Nanobody substitutions against ClpS

The target is the ATP-dependent Clp protease adapter protein ClpS from Pseudomonadota: MTKQNIISIDGEKQIDTVKKKVEPPPMYKVMLNNDDYTPMEFVIEVLVTYFNINPEKANQLMLTVHTQGRAVCGIFTAEIAETKVMQVNQHSRKYQHPLMCTMEPAQ

The starting nanobody, numbered sequentially like the target, is: QWQLVESGGGLVQAGGSLRLSCTASGFTIGNYLMGWYRQTAGNEREWVAFIISPTSIVYADSVKGRFTISRDNAKNTVYLQMNSLKPEDTAVYYCAALHPTESGLSWGQGTPVTVSS

A model of the two together, with the target as the first chain:
Amino acid sequence: MTKQNIISIDGEKQIDTVKKKVEPPPMYKVMLNNDDYTPMEFVIEVLVTYFNINPEKANQLMLTVHTQGRAVCGIFTAEIAETKVMQVNQHSRKYQHPLMCTMEPAQ
Amino acid sequence: QWQLVESGGGLVQAGGSLRLSCTASGFTIGNYLMGWYRQTAGNEREWVAFIISPTSIVYADSVKGRFTISRDNAKNTVYLQMNSLKPEDTAVYYCAALHPTESGLSWGQGTPVTVSS
């Protein structure tokens, strides 16, 4: 069923095609989660390589993961977030680290 | 008193090469993330290359494949080999030391590099 806006002009009704409400795409936080085994330098490398975070900020974010248990690495659309999670987890397992990358809605 | 001293900057034509050196005194570079930043007039400093660990080196996309960072722990020195230089590489280059568990980034005085077209 097509919704239409009605615009009245001088007592005449005109039916205009209702444009679909365009909502912004849902956004997701991509997170790194602390563990007792992944080296700090590996976390920094991941942040620089996969999230394009400069080394100084990457070091600060690594410390946040260590001290607070997790940190937001970036906010992306679902497809990009899923790709980041997959790439980081595959890279981590390739080098035998348990580092877990996860995603959750940005709200 | 500890410090970082850069050298090797200068004027070079596009397509040329330069090797920058950074010698640390007062501390041992092996305990730090060592790297290079650069700054053009009117802009923030941007990172160029960092040695994260003996086996992990990262480069900014703009220099990947052209620049190579290395270190010599016996000389307490970090190098930046810059090849295939472009005019957009013109900047003041700063050596930087970042302690992995403490806040703060320490800088040298900088060495100017000019790449003429």
């Amino acid at each position: 069923m097509t919704k239409q806006n009605i615009i009245s002009i001088d007592g005449e009704k005109q039916i205009d095609t209702v444009k679909k409400k365009v909502e912004p795409p849902p956004m997701y936080k991509v997170m790194l989660n602390n563990d007792d085994y992944t080296p700090m330098e590996f976390v920094i490398e991941v942040l620089v390589t996969y999230f394009n975070i400069n080394p100084e900020k990457a070091n600060q974010l690594m410390l946040t993961v260590h001290t607070q248990g997790r940190a937001v690495c970036g906010i992306f659309t679902a497809e990009i977030a899923e790709t980041k999670v997959m790439q980081v987890n595959q890279h981590s397992r390739k080098y035998q680290h348990p580092l877990m990358c996860t995603m959750e809605p940005a709200q | 008193q500890w410090q970082l001293v850069e050298s090797g900057g200068g004027l070079v034509q596009a397509g040329g090469s330069l090797r920058l050196s950074c010698t640390a005194s007062g501390f041992t570079i092996g305990n730090y993330l060592m790297g290079w930043y650069r700054q053009t007039a009117g802009n923030e400093r941007e990172w160029v290359a960092f040695i994260i660990s003996p086996t992990s080196i990262v480069y900014a996309d703009s220099v990947k494949g052209r620049f190579t960072i290395s270190r010599d722990n016996a000389k307490n020195t970090v190098y930046l080999q810059m090849n295939s230089l472009k005019p957009e590489d013109t900047a003041v280059y700063y050596c930087a030391a970042l302690h992995p568990t403490e806040s703060g980034l320490s800088w040298g005085q900088g060495t100017p590099v000019t790449v003429s077209s």

All structures and outcomes here are computed predictions, with no measured affinities behind them.

Design 1. Is the nanobody with F50R and T101G worth synthesizing for tighter binding?

Result: No, it is predicted to bind far worse than the start, which remains the current lead. In CDR2, F50 rests against target P55, while T101 in CDR3 only grazes target M40 and L63. The variant cannot be placed reliably, perhaps because a charge replaces a hydrophobic contact, though either substitution could be responsible.

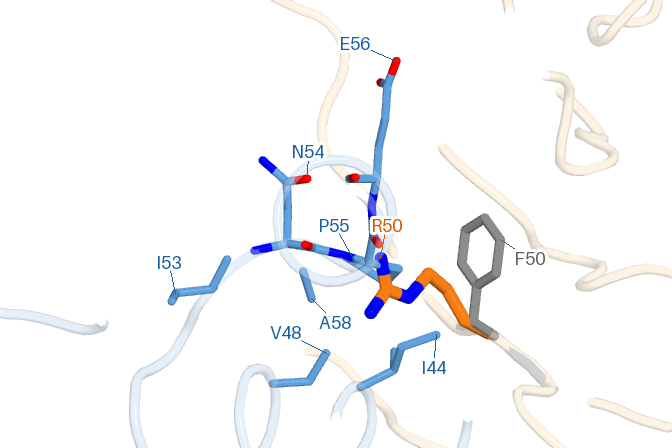
F50R, overlaid on the earlier pose near target V48, N54 and P55, with the old side chain gray, the new one orange and target residues blue. These views use one predicted model apiece and draw its polar contacts as dashes; the discussion ignores those that don't recur across predictions.

Design 2. Should I worry that I52L might wreck binding?

Result: No, it is predicted to enhance binding and becomes the current lead. This CDR2 side chain keeps target I44 but shifts from E41 to E45, and binder S56 gains a hydrogen bond to target E45. Leucine branches farther from the backbone, which may fit this helix better.

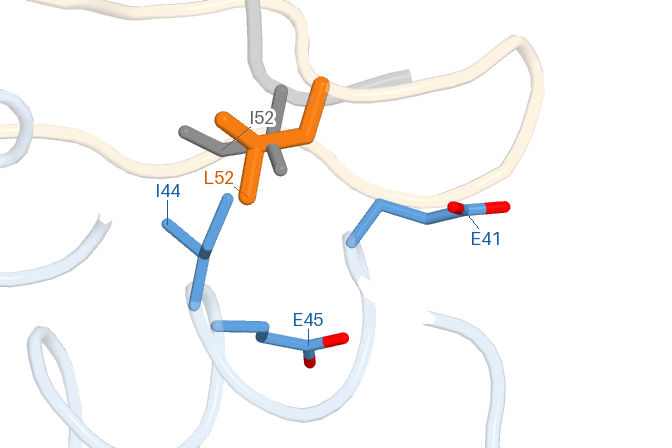
I52L beside target E41, I44 and E45.

Design 3. What happens to affinity when L52V and V58L are introduced?

Result: Predicted affinity falls sharply, so neither is kept. V52 returns to target E41 and I44, and binder S56 loses its hydrogen bond. L58, also in CDR2, meets target E45 and V48 as valine did. Shortening residue 52 is a plausible cause, but is not tested alone.

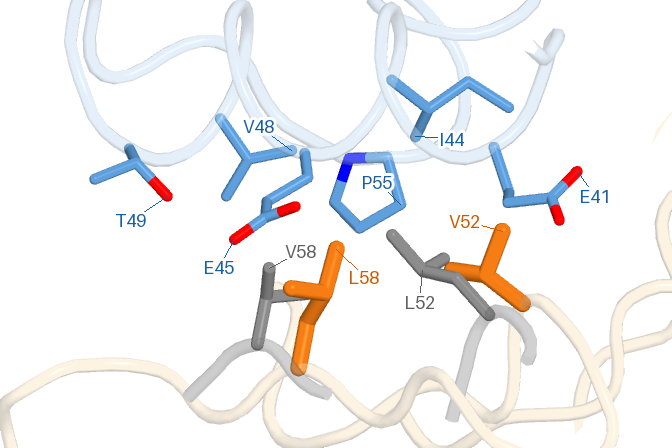
L52V and V58L near target E41, I44, E45 and V48.

Design 4. What is the effect of S53F with L105K?

Result: Negative, and strongly so in the prediction; both are dropped. In the current lead, S53 in CDR2 touches target E41 and L105 in CDR3 touches target E56. The variant has no dependable placement, so its contacts cannot explain the loss.

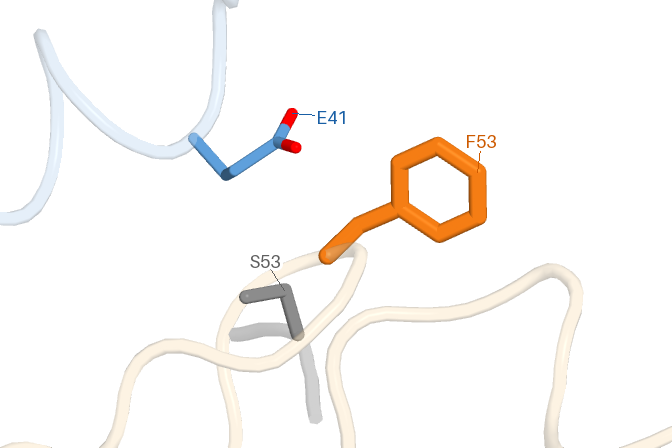
S53F, overlaid on the earlier pose beside target E41.

Design 5. If tighter binding is the goal, is L33Y with L105T worth making?

Result: Yes, predicted binding improves, and this becomes the current lead. In CDR1, L33 hardly reaches the target, whereas the larger tyrosine lies against its E41, I44 and N59. T105 keeps the contact with target E56 and adds a hydrogen bond, as a hydroxyl can with a carboxylate. Framework Y37 gains hydrogen bonds to target N54 and the E56 backbone, and binder L98 reaches target P55. Together these gains seem to outweigh the hydrogen bonds lost by binder S56 and P100.

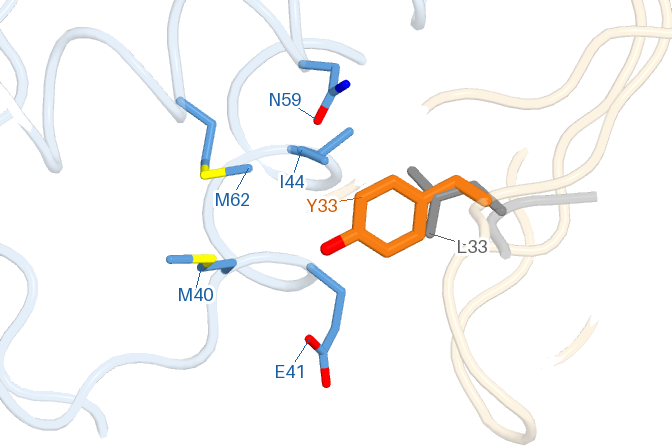
L33Y near target E41, I44 and N59.

Design 6. Is there reason to fear that V58L and S103G will spoil binding?

Result: No, they are expected to strengthen it, and both enter the current lead. Here V58 touches only target V48, while the longer leucine also reaches E45. Residue 103 in CDR3 stays peripheral. Binder L52 shifts from target E45 to E41, which binder S53 releases. Leucine's reach may explain the gain, and its success here casts suspicion on L52V in design 3.

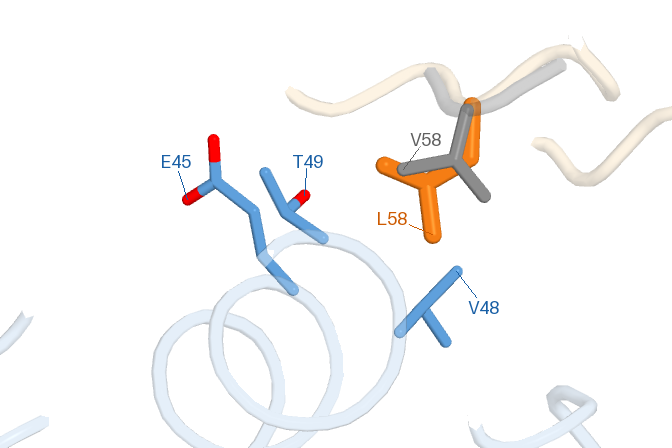
V58L near target E45, V48 and T49.

Design 7. How does affinity respond to F50V?

Result: Computed affinity holds about steady, and F50 stays. Valine still contacts target P55, although binder Y37 loses its hydrogen bond to target N54. A smaller hydrophobic side chain apparently suffices here.

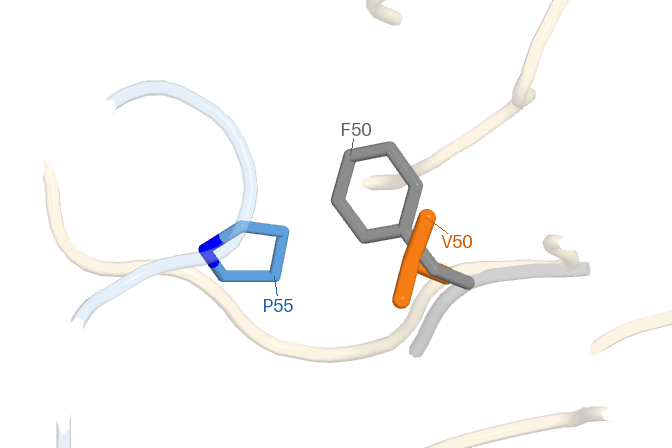
F50V beside target P55.

Design 8. What is the verdict on S53A with P100G?

Result: Neutral, by prediction, so neither is adopted. Before and after, binder residue 53 only brushes target E41, and residue 100 in CDR3 skims target M40, N59, M62 and L63. There is probably little contact to lose.

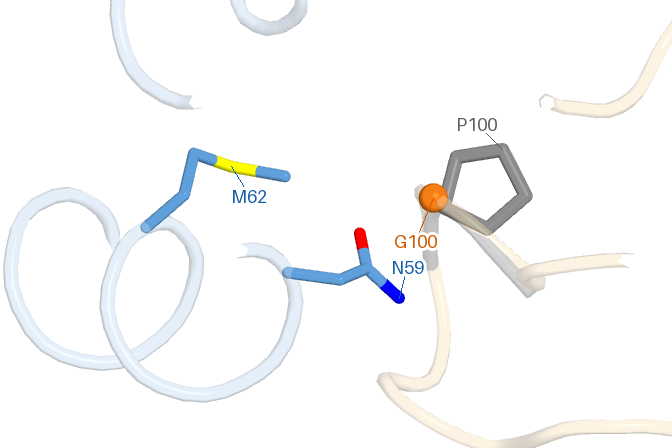
P100G near target N59 and M62.

Design 9. Would Y33M with G103D be worth synthesizing for higher affinity?

Result: No, modelled binding is worse, and the current lead stands. M33 retains tyrosine's contacts with target E41 and I44, and D103 only grazes target Q60 and L63. The contacts offer no clear explanation; the lost ring or the added negative charge could matter.

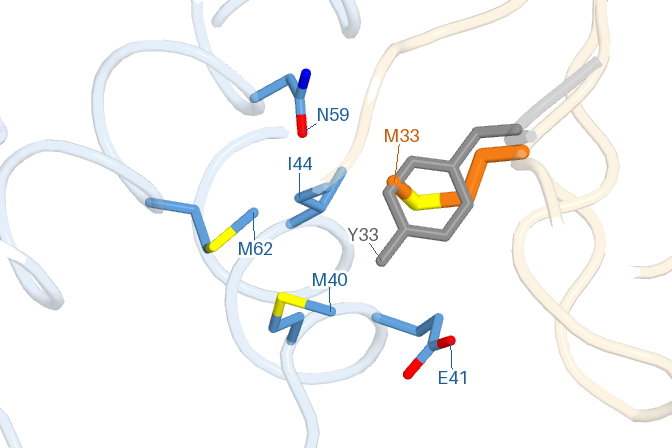
Y33M near target E41, I44 and N59.

Design 10. Should I be concerned that L98K and G103H could ruin binding?

Result: Yes, binding is predicted to worsen greatly, and both are discarded. L98 in CDR3 nestles against target P55, E56 and N59, but the variant finds no convincing binding position. Burying lysine's charge there may be costly, though histidine could contribute.

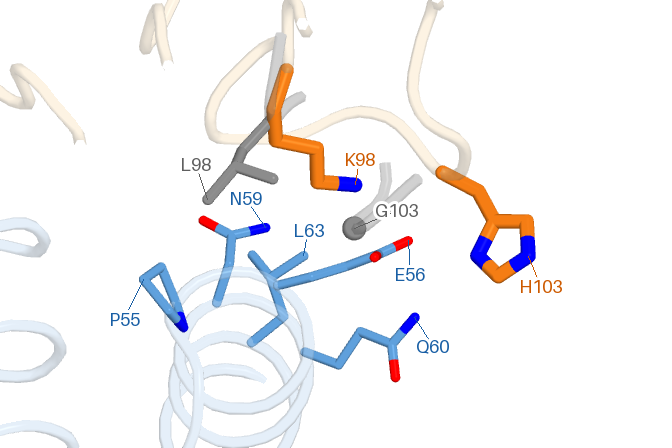
L98K and G103H near target P55, E56, N59, Q60 and L63.

Design 11. What becomes of affinity with Y33M and L98F?

Result: Predicted affinity drops steeply, so the current lead is unchanged. M33 keeps target I44 but loses E41. F98 has the same neighbors as leucine, yet the backbone hydrogen bond from binder H99 to target N59 disappears. The bulky ring may displace the loop, compounding the change at 33.

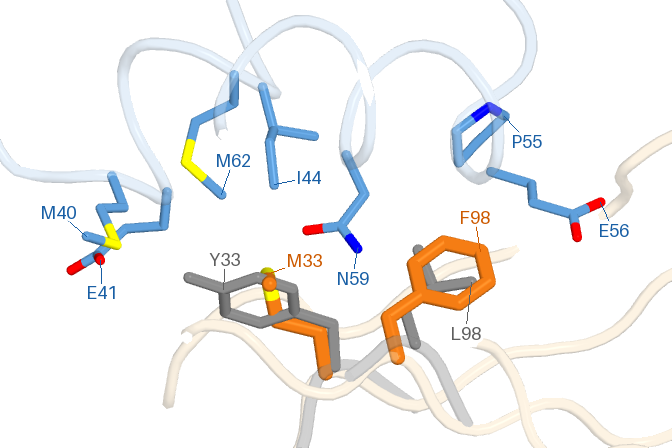
Y33M and L98F near target E41, I44, P55, E56 and N59.

Design 12. How does T105R affect binding?

Result: Negative, according to the prediction; T105 stays. Arginine trades threonine's hydrogen bond with target E56 for a salt bridge. However, binder Y37 loses its hydrogen bonds to target N54 and E56, and binder L98 leaves target N59. Accommodating the long side chain seems to cost more than the charge pair returns.

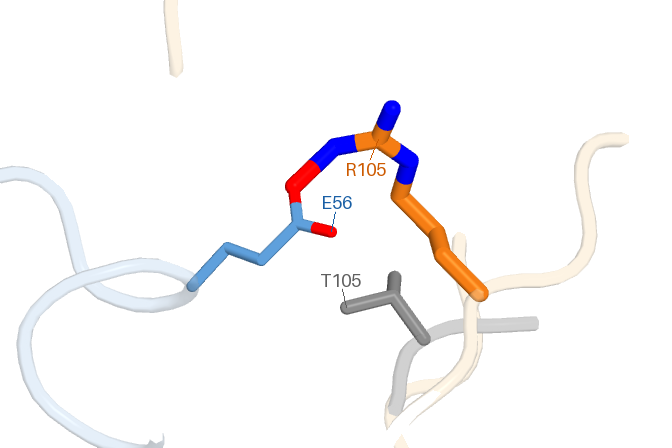
T105R beside target E56.

Design 13. Is L98Q worth making for tighter binding?

Result: No, it is expected to bind far worse and is set aside. Glutamine hydrogen-bonds to the target backbone at P55 and E56 but gives up leucine's packing against P55 and N59. Binder T101 gains target M40, while binder Y37 loses its bond to target N54. New polar bonds apparently cannot replace leucine's hydrophobic fit.

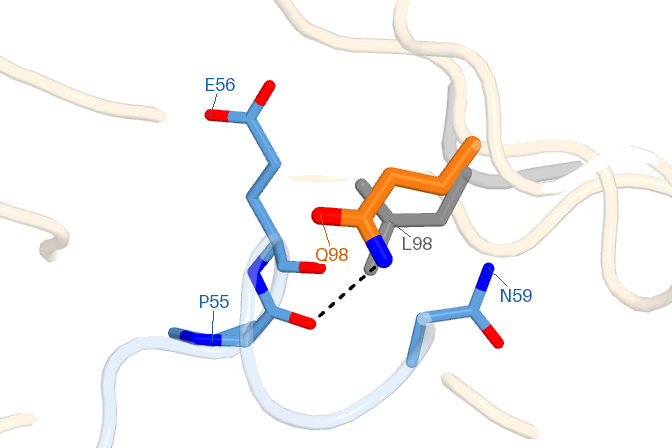
L98Q near target P55, E56 and N59.

Design 14. Need I worry that L98Y and G103S will damage binding?

Result: Yes, computed binding is much weaker, and neither is kept. Y98 loses target P55, and S103 makes no lasting contact. Hydrogen bonds from binder Y37 and H99 to target N54 and N59 vanish, as does binder T105's packing against target E56. Again, a ring at 98 may disturb its neighbors.

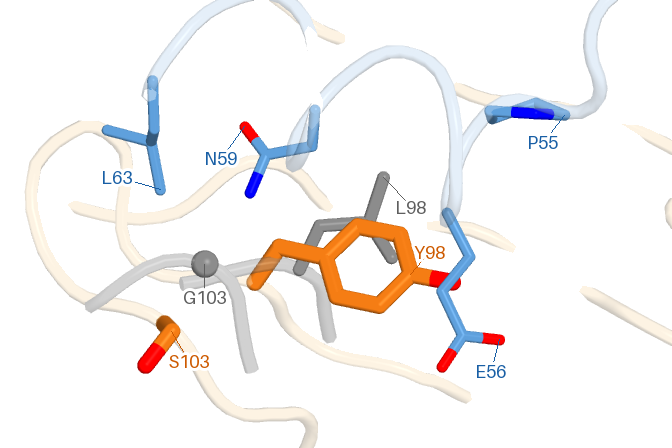
L98Y and G103S near target P55, E56, N59 and L63.

Design 15. What happens to affinity on introducing S56I and P100Y?

Result: Predicted affinity rises, making this the current lead. In CDR2, S56 has no stable target contact, whereas isoleucine lies across target E41, F42 and E45. Y100, like proline, only skims the surface, and binder Y33 gains a hydrogen bond to target E41. The added nonpolar packing at 56 is a plausible explanation, but the substitutions are not separated.

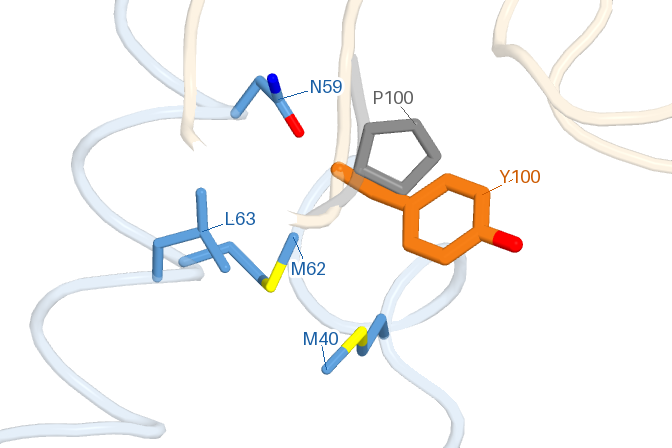
P100Y near target M40, N59, M62 and L63.

Design 16. What verdict describes the effect of T101F?

Result: Neutral, as modelled, so T101 remains. Both side chains make only glancing contact with target L63, so the ring probably finds little to cover.

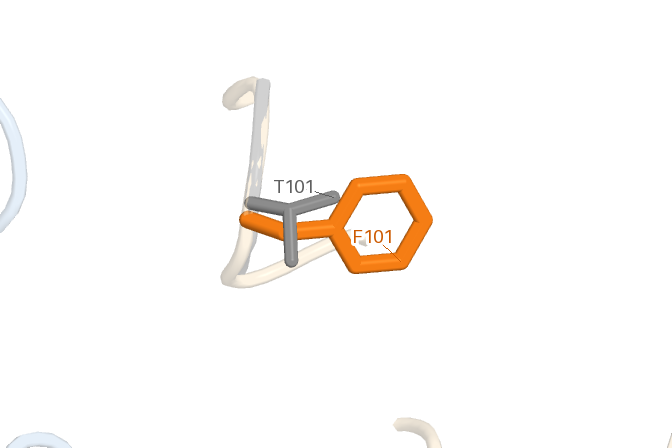
T101F, with no target residue near enough to draw.

Design 17. Does L98S with G103T merit synthesis if I want tighter binding?

Result: No, predicted binding is far worse, and the current lead holds. S98 loses leucine's contacts with target P55, E56 and N59, and binder Y33 and Y37 lose hydrogen bonds to target E41 and N54. T103 adds a backbone hydrogen bond to target Q60 and binder Y100 reaches target M40, but these seem unable to offset the gap serine leaves.

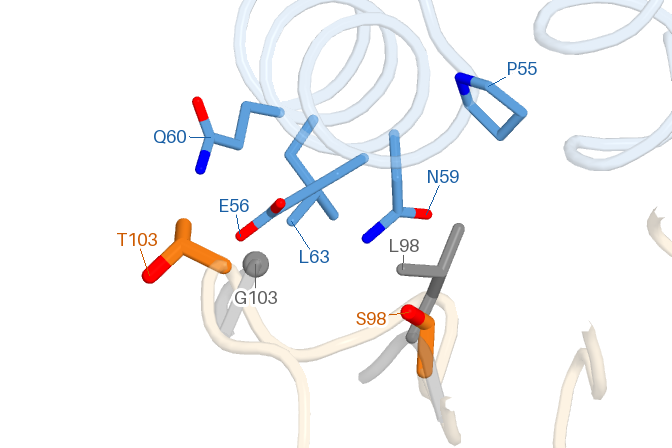
L98S and G103T near target P55, E56, N59, Q60 and L63.

Design 18. Should I worry about Y33K and I56L wrecking binding?

Result: Yes, to a degree: binding is predicted to worsen, and neither is adopted. K33 forms a salt bridge with target E41 in place of tyrosine's hydrogen bond, but loses I44. L56 keeps target E41 and E45 but loses F42. Either lost hydrophobic contact could explain the decline.

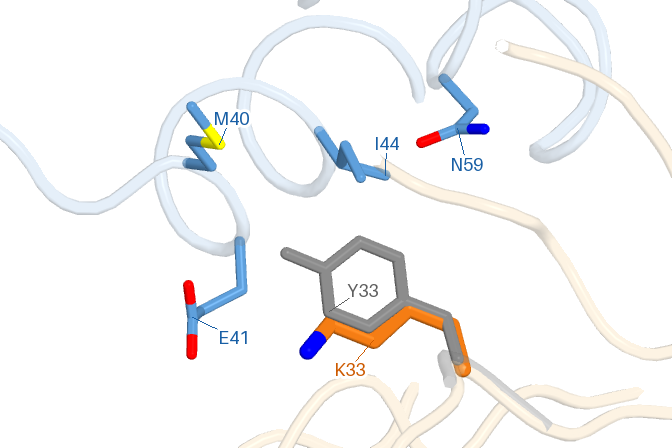
Y33K near target M40, E41, I44 and N59.

Design 19. How does affinity change with Y33R and L58K?

Result: Predicted affinity falls sharply, so both are rejected. In the current lead, Y33 covers target E41 and I44, and L58 covers target E45 and V48. The variant cannot be positioned with confidence. Despite the nearby glutamates, positive charges may suit this partly hydrophobic helix poorly.

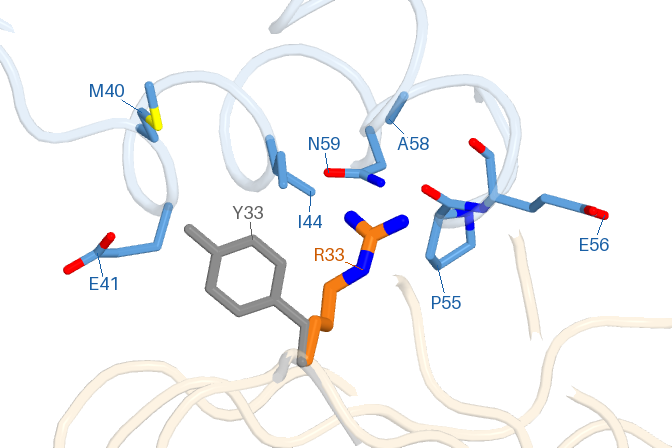
Y33R, overlaid on the earlier pose near target E41, I44 and N59.

The best overall is design 15, which carries L33Y, I52L, S56I, V58L, P100Y, S103G and L105T. It has a confidently modelled interface and is predicted to bind far better than the start: QWQLVESGGGLVQAGGSLRLSCTASGFTIGNYYMGWYRQTAGNEREWVAFILSPTIILYADSVKGRFTISRDNAKNTVYLQMNSLKPEDTAVYYCAALHYTEGGTSWGQGTPVTVSS

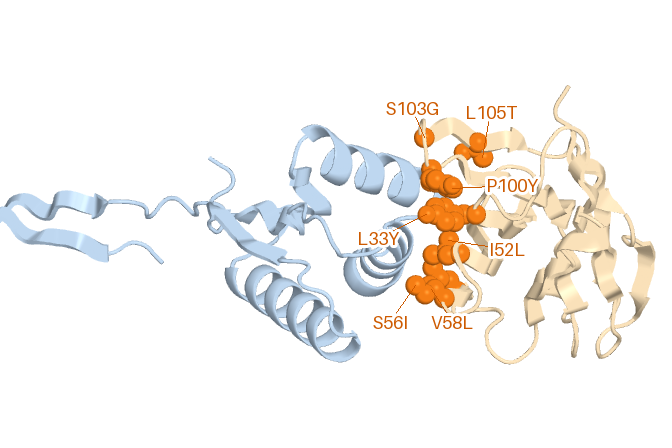
The final complex, with the target pale blue, the binder pale orange and side chains that differ from the start as orange spheres.

Against ClpS, the predictions favor uncharged side chains that cover the target helix from E41 to V48. On the binder, these are leucines at 52 and 58, isoleucine at 56, and a tyrosine at 33 that both packs and hydrogen-bonds. Around target P55, they favor hydrophobic contacts from binder W47, residue 50 (phenylalanine or valine) and especially L98. Binder Y37, T105 and the H99 backbone supply hydrogen bonds to target N54, E56 and N59. Binder positions 53, 100 and 101 tolerate some change, and the preferences at 33, 56 and 58 rest on paired substitutions.

The predictions argue against replacing binder L98, since every design with a charged, polar or aromatic residue there fares far worse. They also discourage adding lysine or arginine merely to match the target's glutamates: even when a salt bridge forms, predicted binding is weaker than with close packing and the existing hydrogen bonds.